Client: My target is a ketosteroid isomerase homolog from Parapedobacter, possibly just one domain of it: MKTFYSLITLVGLVACNPQGQEGASTIERTVEAFRQALVDADTAALERLTAASLSYGHSSGIVESKEEFIRTLATGASNFLSIRLSDQQITTSGDVAIVRHQLEAETADAGKDPATIRLQVMTVWQRADGQWKLLARQAVR

My starting nanobody is: EVQLVESGGGVVQPGGSLRLSCVASRIILSDGLMAWYRQTPGNQRDWLATINSRGSTAYADSVKGRFTVSRDNAKNTVYLQMNSLRPEDTALYYCRDVSDNYWGQGTLVTVSS

Predicted starting complex, target first:
Amino acid sequence: MKTFYSLITLVGLVACNPQGQEGASTIERTVEAFRQALVDADTAALERLTAASLSYGHSSGIVESKEEFIRTLATGASNFLSIRLSDQQITTSGDVAIVRHQLEAETADAGKDPATIRLQVMTVWQRADGQWKLLARQAVR
Amino acid sequence: EVQLVESGGGVVQPGGSLRLSCVASRIILSDGLMAWYRQTPGNQRDWLATINSRGSTAYADSVKGRFTVSRDNAKNTVYLQMNSLRPEDTALYYCRDVSDNYWGQGTLVTVSS
Repeated sequence: MKTFYSLITLVGLVACNPQGQEGASTIERTVEAFRQALVDADTAALERLTAASLSYGHSSGIVESKEEFIRTLATGASNFLSIRLSDQQITTSGDVAIVRHQLEAETADAGKDPATIRLQVMTVWQRADGQWKLLARQAVR
Repeated sequence: EVQLVESGGGVVQPGGSLRLSCVASRIILSDGLMAWYRQTPGNQRDWLATINSRGSTAYADSVKGRFTVSRDNAKNTVYLQMNSLRPEDTALYYCRDVSDNYWGQGTLVTVSS
């Protein structure tokens, strides 16, 4: 019975450190992360994805601050079972992105009947430190 | 014509269970947002549970933990499993296609005590 010693020679290959700065999210990935965070009511994600000065406008004309917006999702007063975005248009100017899309959603808000809704949405994003944060949102019918 | 037909209602003792079914004709339920409601005489219909095409659900507080909505897309059917039934669950139970606003005619559940 032959015993083989495996000599693992650590050849000094300096692993090329791909400085994979893959951590900077594109605006497209950021919009998708926001969509998912709304459906999941993921308040930690919503905190990271929104600016402190957030102005969140609903099709009703109600405008929420960041704190109001997050509380509304956290309590289930706004509850998305699904959100589908289509016809997305992105305009980038430096560290600002304007994203427009159609939004279709299924809602089951606390104290209200479930519904399907269709909206035209504009979002304004600002990039700081390689991260896009939602500065403003307005929906209309 | 689109029809939603509820079945599985009946008489049950408190603490018992029933499973309601809602079968659709002339539409595919797998594409739609579906809901269950109930109504007692003299009152508005109360929402109980909702299920979407991907299986995500929501429940009214009054039925959370006792009722479960589910779907079987191969059978074009939505279910309401009702456990731990109480006399106050006695009602006419309706299925609704929320997306297209169709209602069934209802199935009666009686919880006798």

Where does it sit?

Consultant: The site takes in the target's helical Gln36, Val39 and Asp40, strand residues Leu81, Ser82, Glu106, Thr107, Ala115 and Thr116, and loop residues Asn79, Ala108 and Lys112 through Pro114. Numbering runs sequentially along each chain, without an antibody scheme. Every structure and effect on binding here comes from computation, not experiment.

Client: The starting design is our incumbent, then. What happens with Thr50Ile and Thr57Ser in its CDR2?

Consultant: That candidate underperforms in silico. The binder's Thr50 rests against target Pro114, and Thr57 grazes target Leu81. Isoleucine trades a hydroxyl for greasy bulk and serine drops a methyl, but the mutant has no reliable pose to show which matters.

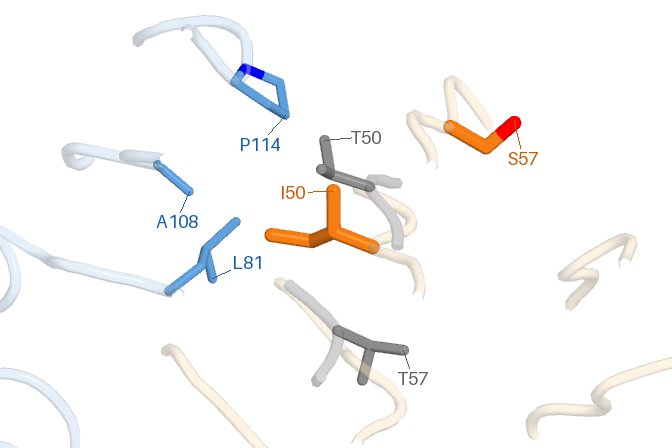
Thr50Ile and Thr57Ser near target Leu81 and Pro114, with old side chains gray, new ones orange and target residues blue. Here and below, any dashes link polar atoms that lie close in one sampled model; the discussion ignores those that don't recur across predictions.

Client: Ala35Asp in CDR1, with Val98Trp in CDR3?

Consultant: The pair underperforms in silico. Ala35 skims the target's Pro114, while Val98 lies against Pro114 and Ala115. The mutant's placement is uncertain; a charge or a bulky ring may fit this nonpolar patch poorly.

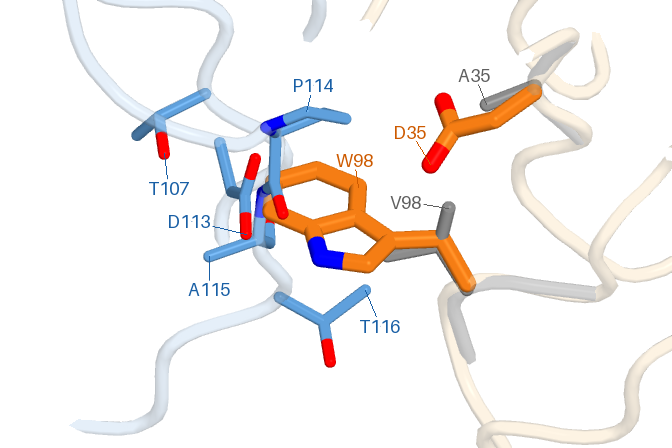
Ala35Asp and Val98Trp overlaid on the incumbent's pose, near target Pro114 and Ala115.

Client: Leu33Val in CDR1 and Asn52Gly in CDR2?

Consultant: This underperforms the incumbent in silico, with no dependable pose. Leu33 leans on target Glu106 and Thr116, and Asn52 hydrogen-bonds to Glu106 and the target's Leu81 backbone. Valine has less reach, and glycine has no side chain to make those bonds.

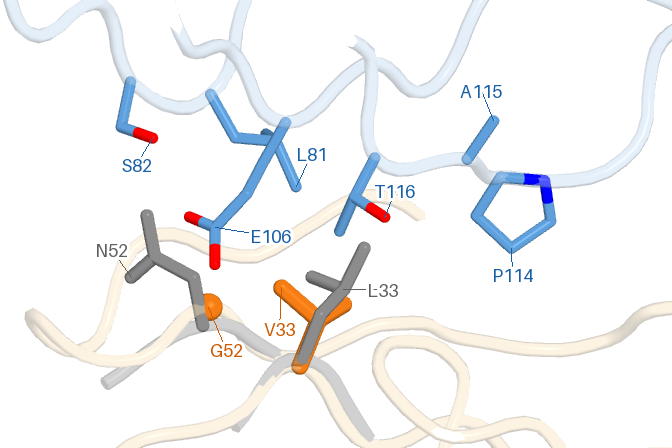
Leu33Val and Asn52Gly overlaid on the incumbent's pose, near target Leu81 and Glu106.

Client: Suppose Leu33Val comes with Arg96Phe in CDR3.

Consultant: In silico, it underperforms and cannot be placed with confidence. Besides shortening Leu33, it removes a positive charge that brushes target Asp113 and Pro114. Either could contribute.

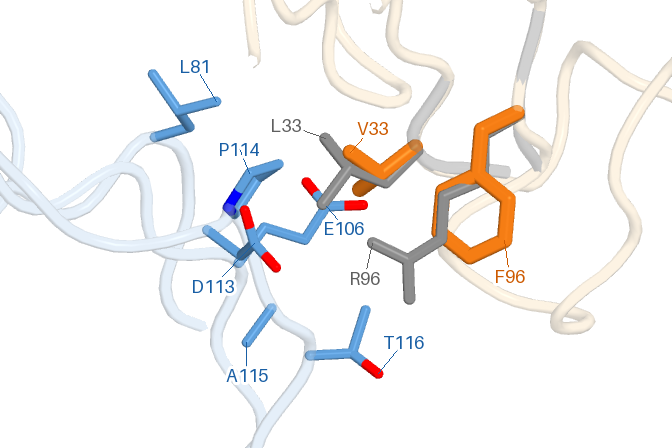
Leu33Val and Arg96Phe overlaid on the incumbent's pose, near target Glu106 and Asp113.

Client: Ser56Gly in CDR2, plus Ser99Ala in CDR3?

Consultant: Together they underperform in silico. Ser56 sits against target Leu81, and Ser99 just reaches target Thr116. Both lose their hydroxyls, and glycine may loosen the loop, though the pose is too uncertain to tell.

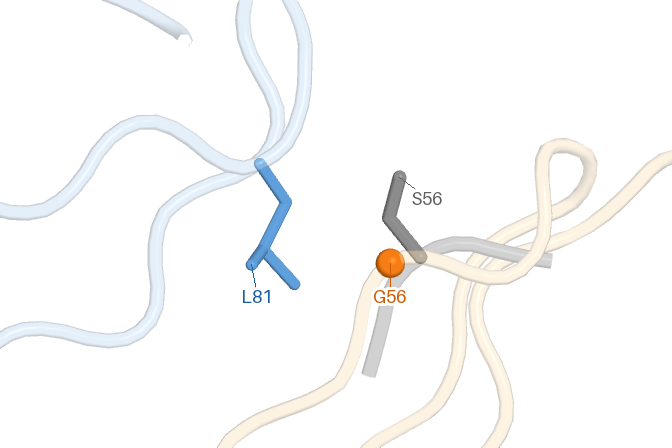
Ser56Gly beside target Leu81.

Client: What about Arg96Tyr and Ser99Ile?

Consultant: The candidate underperforms in silico and finds no convincing pose. The original residues only skirt the target's Asp113, Pro114 and Thr116, so contacts explain little. As with Arg96Phe, losing a positive charge near Asp113 might matter.

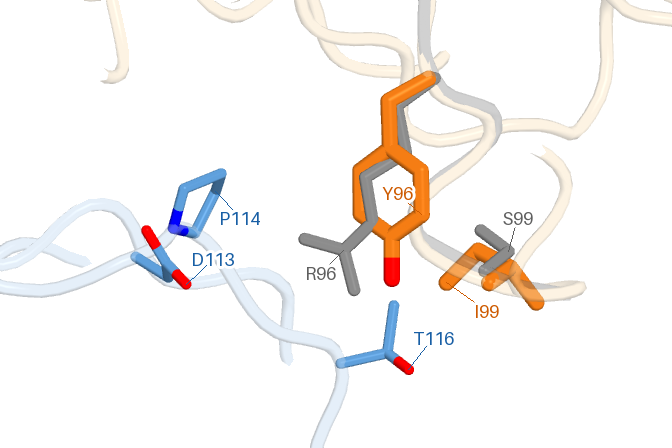
Arg96Tyr and Ser99Ile overlaid on the incumbent's pose, near target Asp113 and Thr116.

Client: And Leu33Tyr with Val98Tyr?

Consultant: The tyrosines underperform in silico, leaving the binder's position unresolved. They replace aliphatic side chains that meet target Glu106, Thr116, Pro114 and Ala115. The rings together may crowd that surface, or their hydroxyls may lack partners.

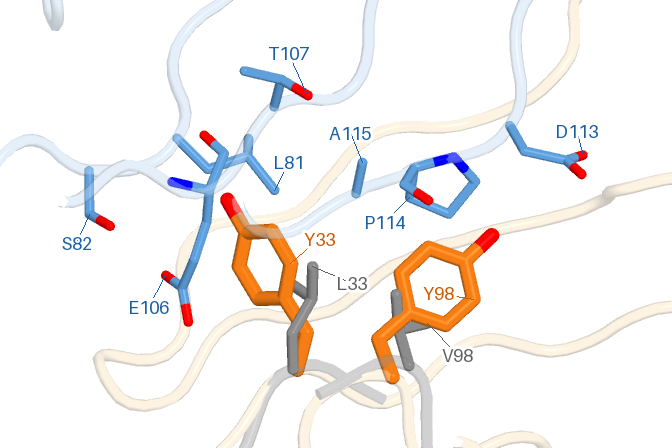
Leu33Tyr and Val98Tyr overlaid on the incumbent's pose, near target Glu106 and Pro114.

Client: How do Thr50Asp and Asn52Leu fare?

Consultant: They underperform in silico, without a trustworthy pose. Aspartate puts a charge where threonine meets target Pro114. Leucine is about asparagine's size but cannot reproduce its hydrogen bonds to target Leu81 and Glu106.

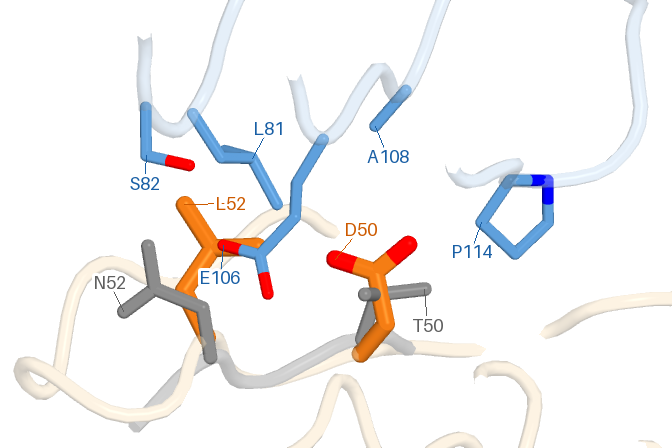
Thr50Asp and Asn52Leu overlaid on the incumbent's pose, near target Glu106 and Pro114.

Client: Leu33Asn, with Ala58Thr in CDR2?

Consultant: In silico this underperforms, and no clear docking emerges. Asparagine makes Leu33's contact surface polar, while threonine enlarges a residue at the fringe of target Asn79, Leu81 and Ala108. Their effects cannot be separated.

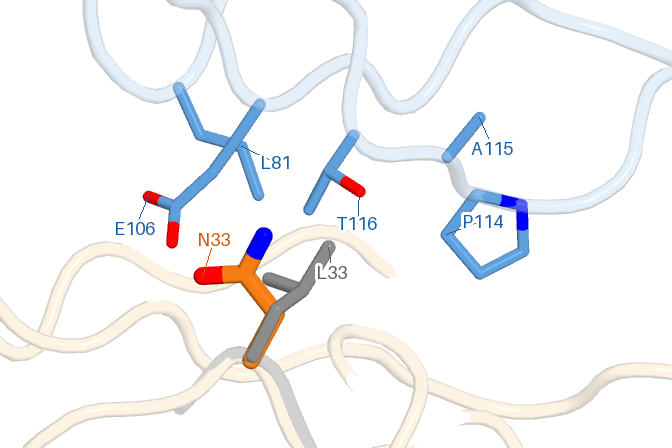
Leu33Asn overlaid on the incumbent's pose, near target Glu106 and Thr116.

Client: Leu33Phe and Ser99Arg?

Consultant: This candidate outperforms by a wide margin in silico and becomes the incumbent. Phe33 keeps leucine's contacts with target Glu106 and Thr116 and extends to Leu81, Pro114 and Ala115. Arg99, like the serine, only grazes Thr116 in this model. The broad nonpolar ring seems the likelier contributor, although neither mutation appears alone.

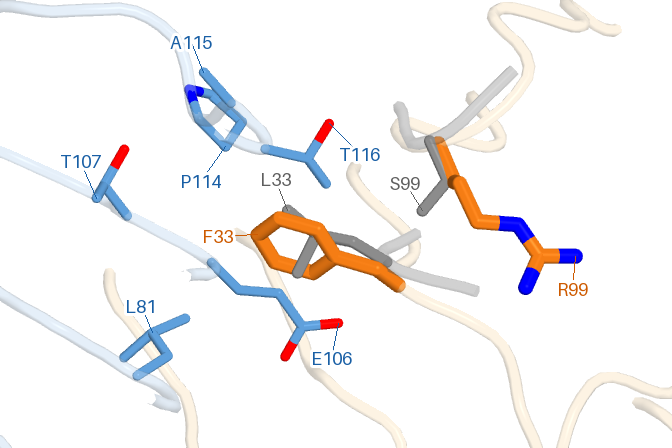
Leu33Phe and Ser99Arg near target Leu81, Glu106, Pro114 and Thr116.

Client: On that background, Asn52Met and Thr57Ala?

Consultant: They underperform heavily in silico, and the pose becomes unreliable. Methionine cannot replace Asn52's hydrogen bonds to target Glu106 and the Leu81 backbone. Thr57 has only a glancing contact with Leu81, so I suspect the lost amide more.

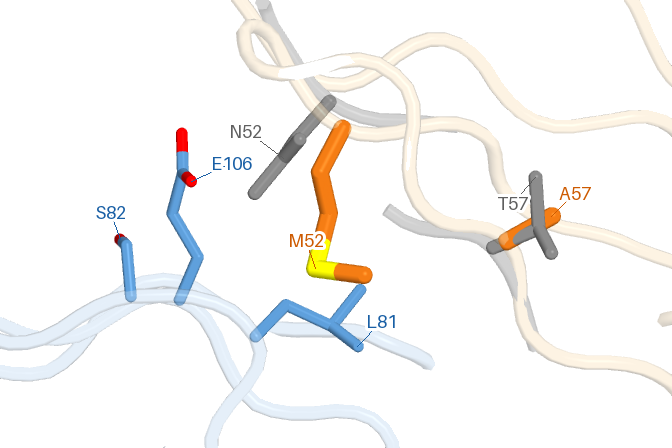
Asn52Met and Thr57Ala overlaid on the incumbent's pose, near target Leu81 and Glu106.

Client: Arg54Leu and Ser56Arg, both in CDR2?

Consultant: The pair outperforms in silico, and both mutations carry forward. Arg56 keeps serine's contact with target Leu81, lies along Val39 and forms a salt bridge with Asp40. Its long aliphatic stem and charged tip plausibly suit that combination. Leu54 stays peripheral, near target Leu81 and Ser82, losing the old arginine's faint touch on Val39. The binder's Asn52 also settles against Leu81.

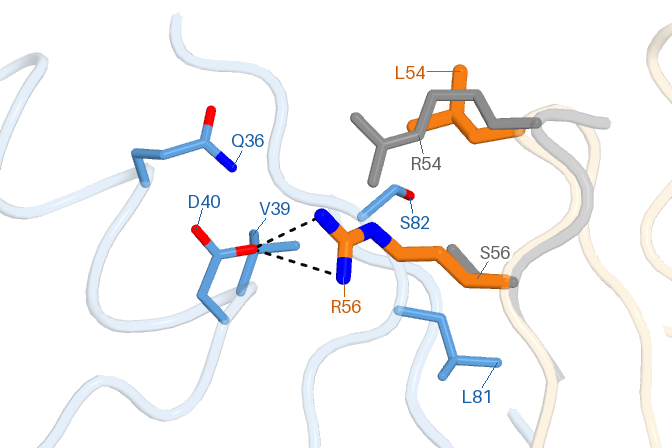
Arg54Leu and Ser56Arg near target Val39, Asp40, Leu81 and Ser82.

Client: What do Thr50Phe and Leu54Gln do?

Consultant: They underperform badly in silico. Phe50 adds target Leu81 and Ala108 to threonine's Pro114 contact, while Gln54 stays as peripheral as leucine. But the binder's Phe33 loses Thr116, and Arg56 loses Val39 and the Asp40 salt bridge. The new ring may shift the binder, gaining local contact at its neighbors' expense.

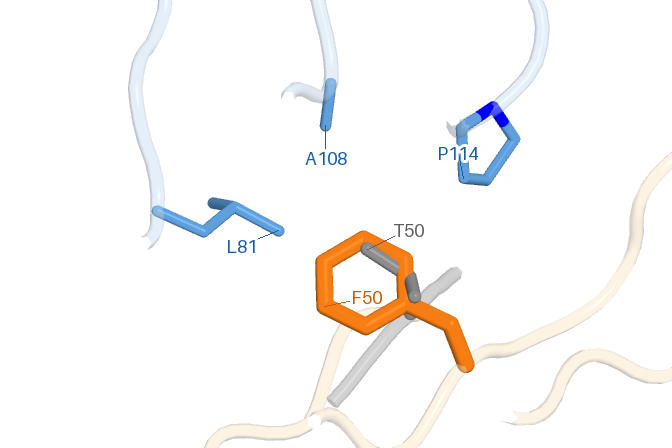
Thr50Phe near target Leu81, Ala108 and Pro114.

Client: What if we revert with Phe33Leu and Arg56Ser?

Consultant: The reversion underperforms in silico. Leu33 holds only target Glu106, and Ser56 only Leu81. The binder's Asn52 eases off Leu81, and Arg99 loses the Glu106 salt bridge and Thr116 contact it makes in the current incumbent. Since Leu54 and Arg99 remain, this supports Phe33 and Arg56 as a pair.

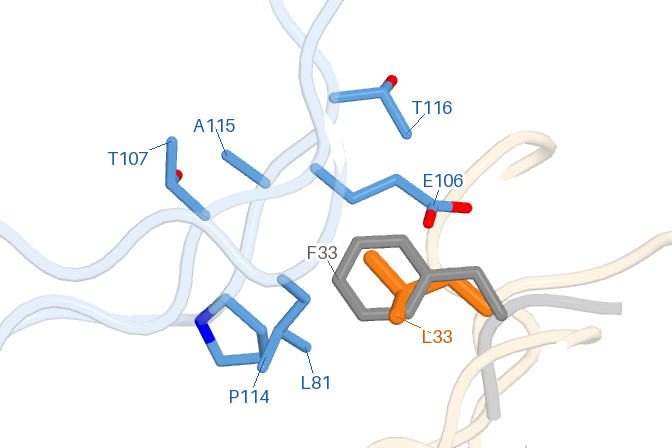
Phe33Leu near target Leu81, Glu106, Pro114 and Thr116.

Client: Phe33Asn, with Ser53Asn in CDR2?

Consultant: That underperforms by a large margin in silico, with no credible pose. A small polar amide probably cannot cover the ring's footprint across target Leu81, Glu106 and Pro114 through Thr116. Ser53 merely brushes Glu106, though its mutation may contribute.

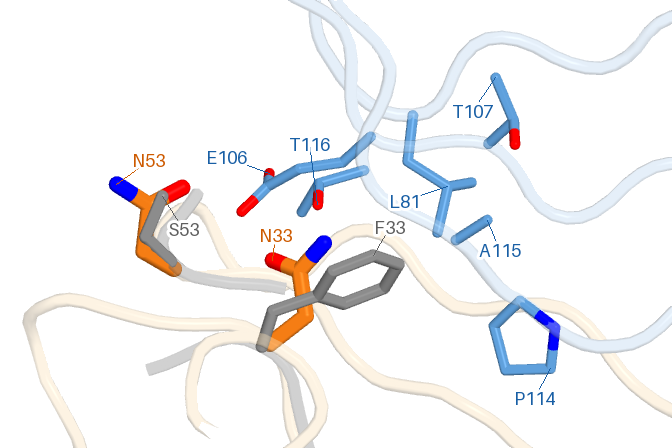
Phe33Asn and Ser53Asn overlaid on the incumbent's pose, near target Glu106 and Pro114.

Client: Leu54Ile and Arg56Thr?

Consultant: In silico, the candidate underperforms. Ile54 skims target Leu81 and Ser82 just as leucine does. Short, neutral Thr56 keeps Leu81 but gives up Val39 and the Asp40 salt bridge, the likelier cost. The binder's Thr50 also slips off Pro114.

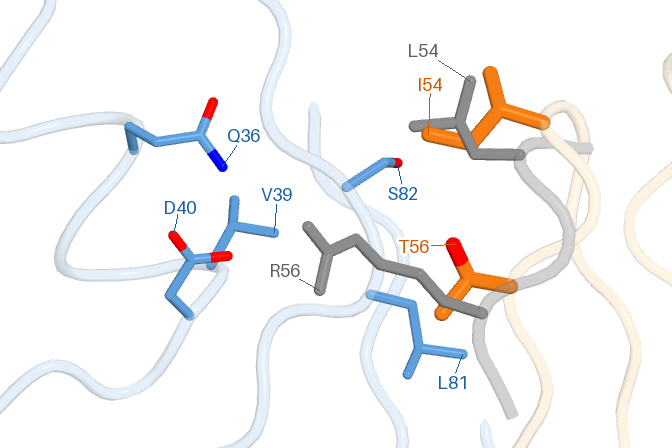
Leu54Ile and Arg56Thr near target Val39, Asp40 and Leu81.

Client: Ile28Thr in CDR1 and Gly55Asp in CDR2?

Consultant: These outperform in silico, giving a new incumbent. Neither position touches the target consistently, before or after, and the binder's Asn52 loses its close packing on Leu81 while keeping its hydrogen bonds. Contacts don't explain the gain; an effect on loop shape is only a guess.

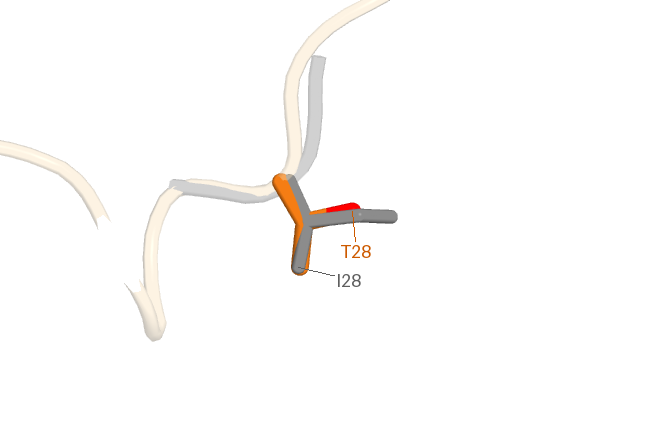
Ile28Thr, with no target residue close enough to draw.

Client: Thr50Asn and Asn52Gly?

Consultant: The combination underperforms in silico. Asn50 only skims target Leu81, Ala108 and Pro114, where threonine sits firmly on Pro114. Gly52 gives up the hydrogen bonds to Leu81 and Glu106. The binder's Ser53 now bonds to Glu106 through backbone and side chain, and Leu54 meets target Ser82, but this apparently fails to compensate.

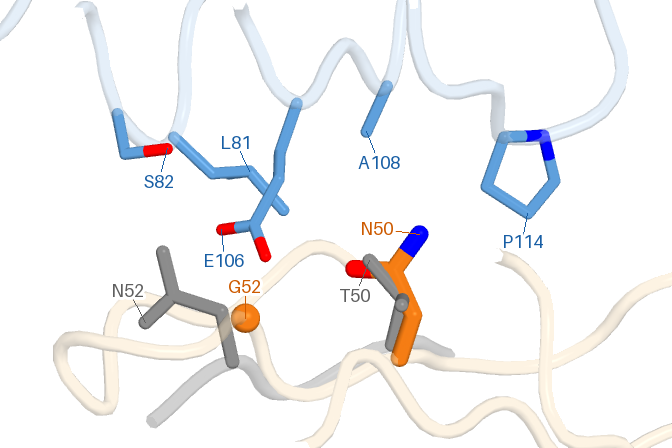
Thr50Asn and Asn52Gly near target Leu81, Glu106 and Pro114.

Client: Which design comes out best overall?

Consultant: The one carrying Ile28Thr, Leu33Phe, Arg54Leu, Gly55Asp, Ser56Arg and Ser99Arg. It far outperforms the start in silico, with a confidently predicted interface. Its sequence is: EVQLVESGGGVVQPGGSLRLSCVASRITLSDGFMAWYRQTPGNQRDWLATINSLDRTAYADSVKGRFTVSRDNAKNTVYLQMNSLRPEDTALYYCRDVRDNYWGQGTLVTVSS

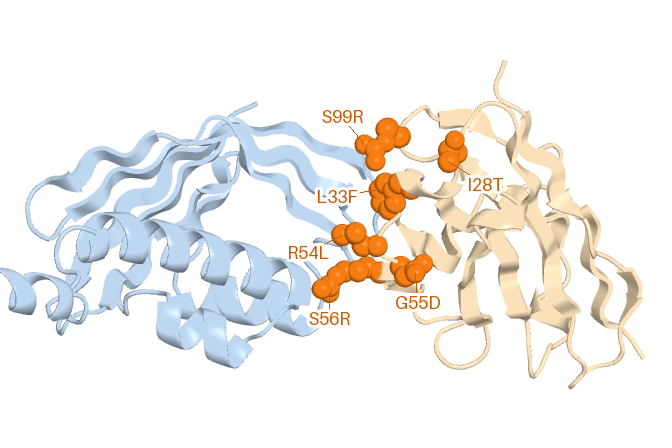
The final complex, target pale blue and binder pale orange, with side chains that differ from the start as orange spheres.

Client: So what does this target want?

Consultant: The predictions favor phenylalanine at binder position 33, spanning target Leu81, Glu106 and Pro114 through Thr116. They favor Asn52 for hydrogen bonds to Glu106 and the Leu81 backbone, Arg56 for Val39, Leu81 and the Asp40 salt bridge, and Arg99 for Thr116 and a salt bridge to Glu106. Compact Thr50 and Val98, with framework Trp47, surround target Pro114, while framework Tyr37 meets Asp113.

They disfavor smaller or more polar residues at 33, losing the amide at 52, short side chains at 56, replacing Thr50 or Arg96, and large rings at 98. All mutations come in pairs, so each single-position preference is an inference.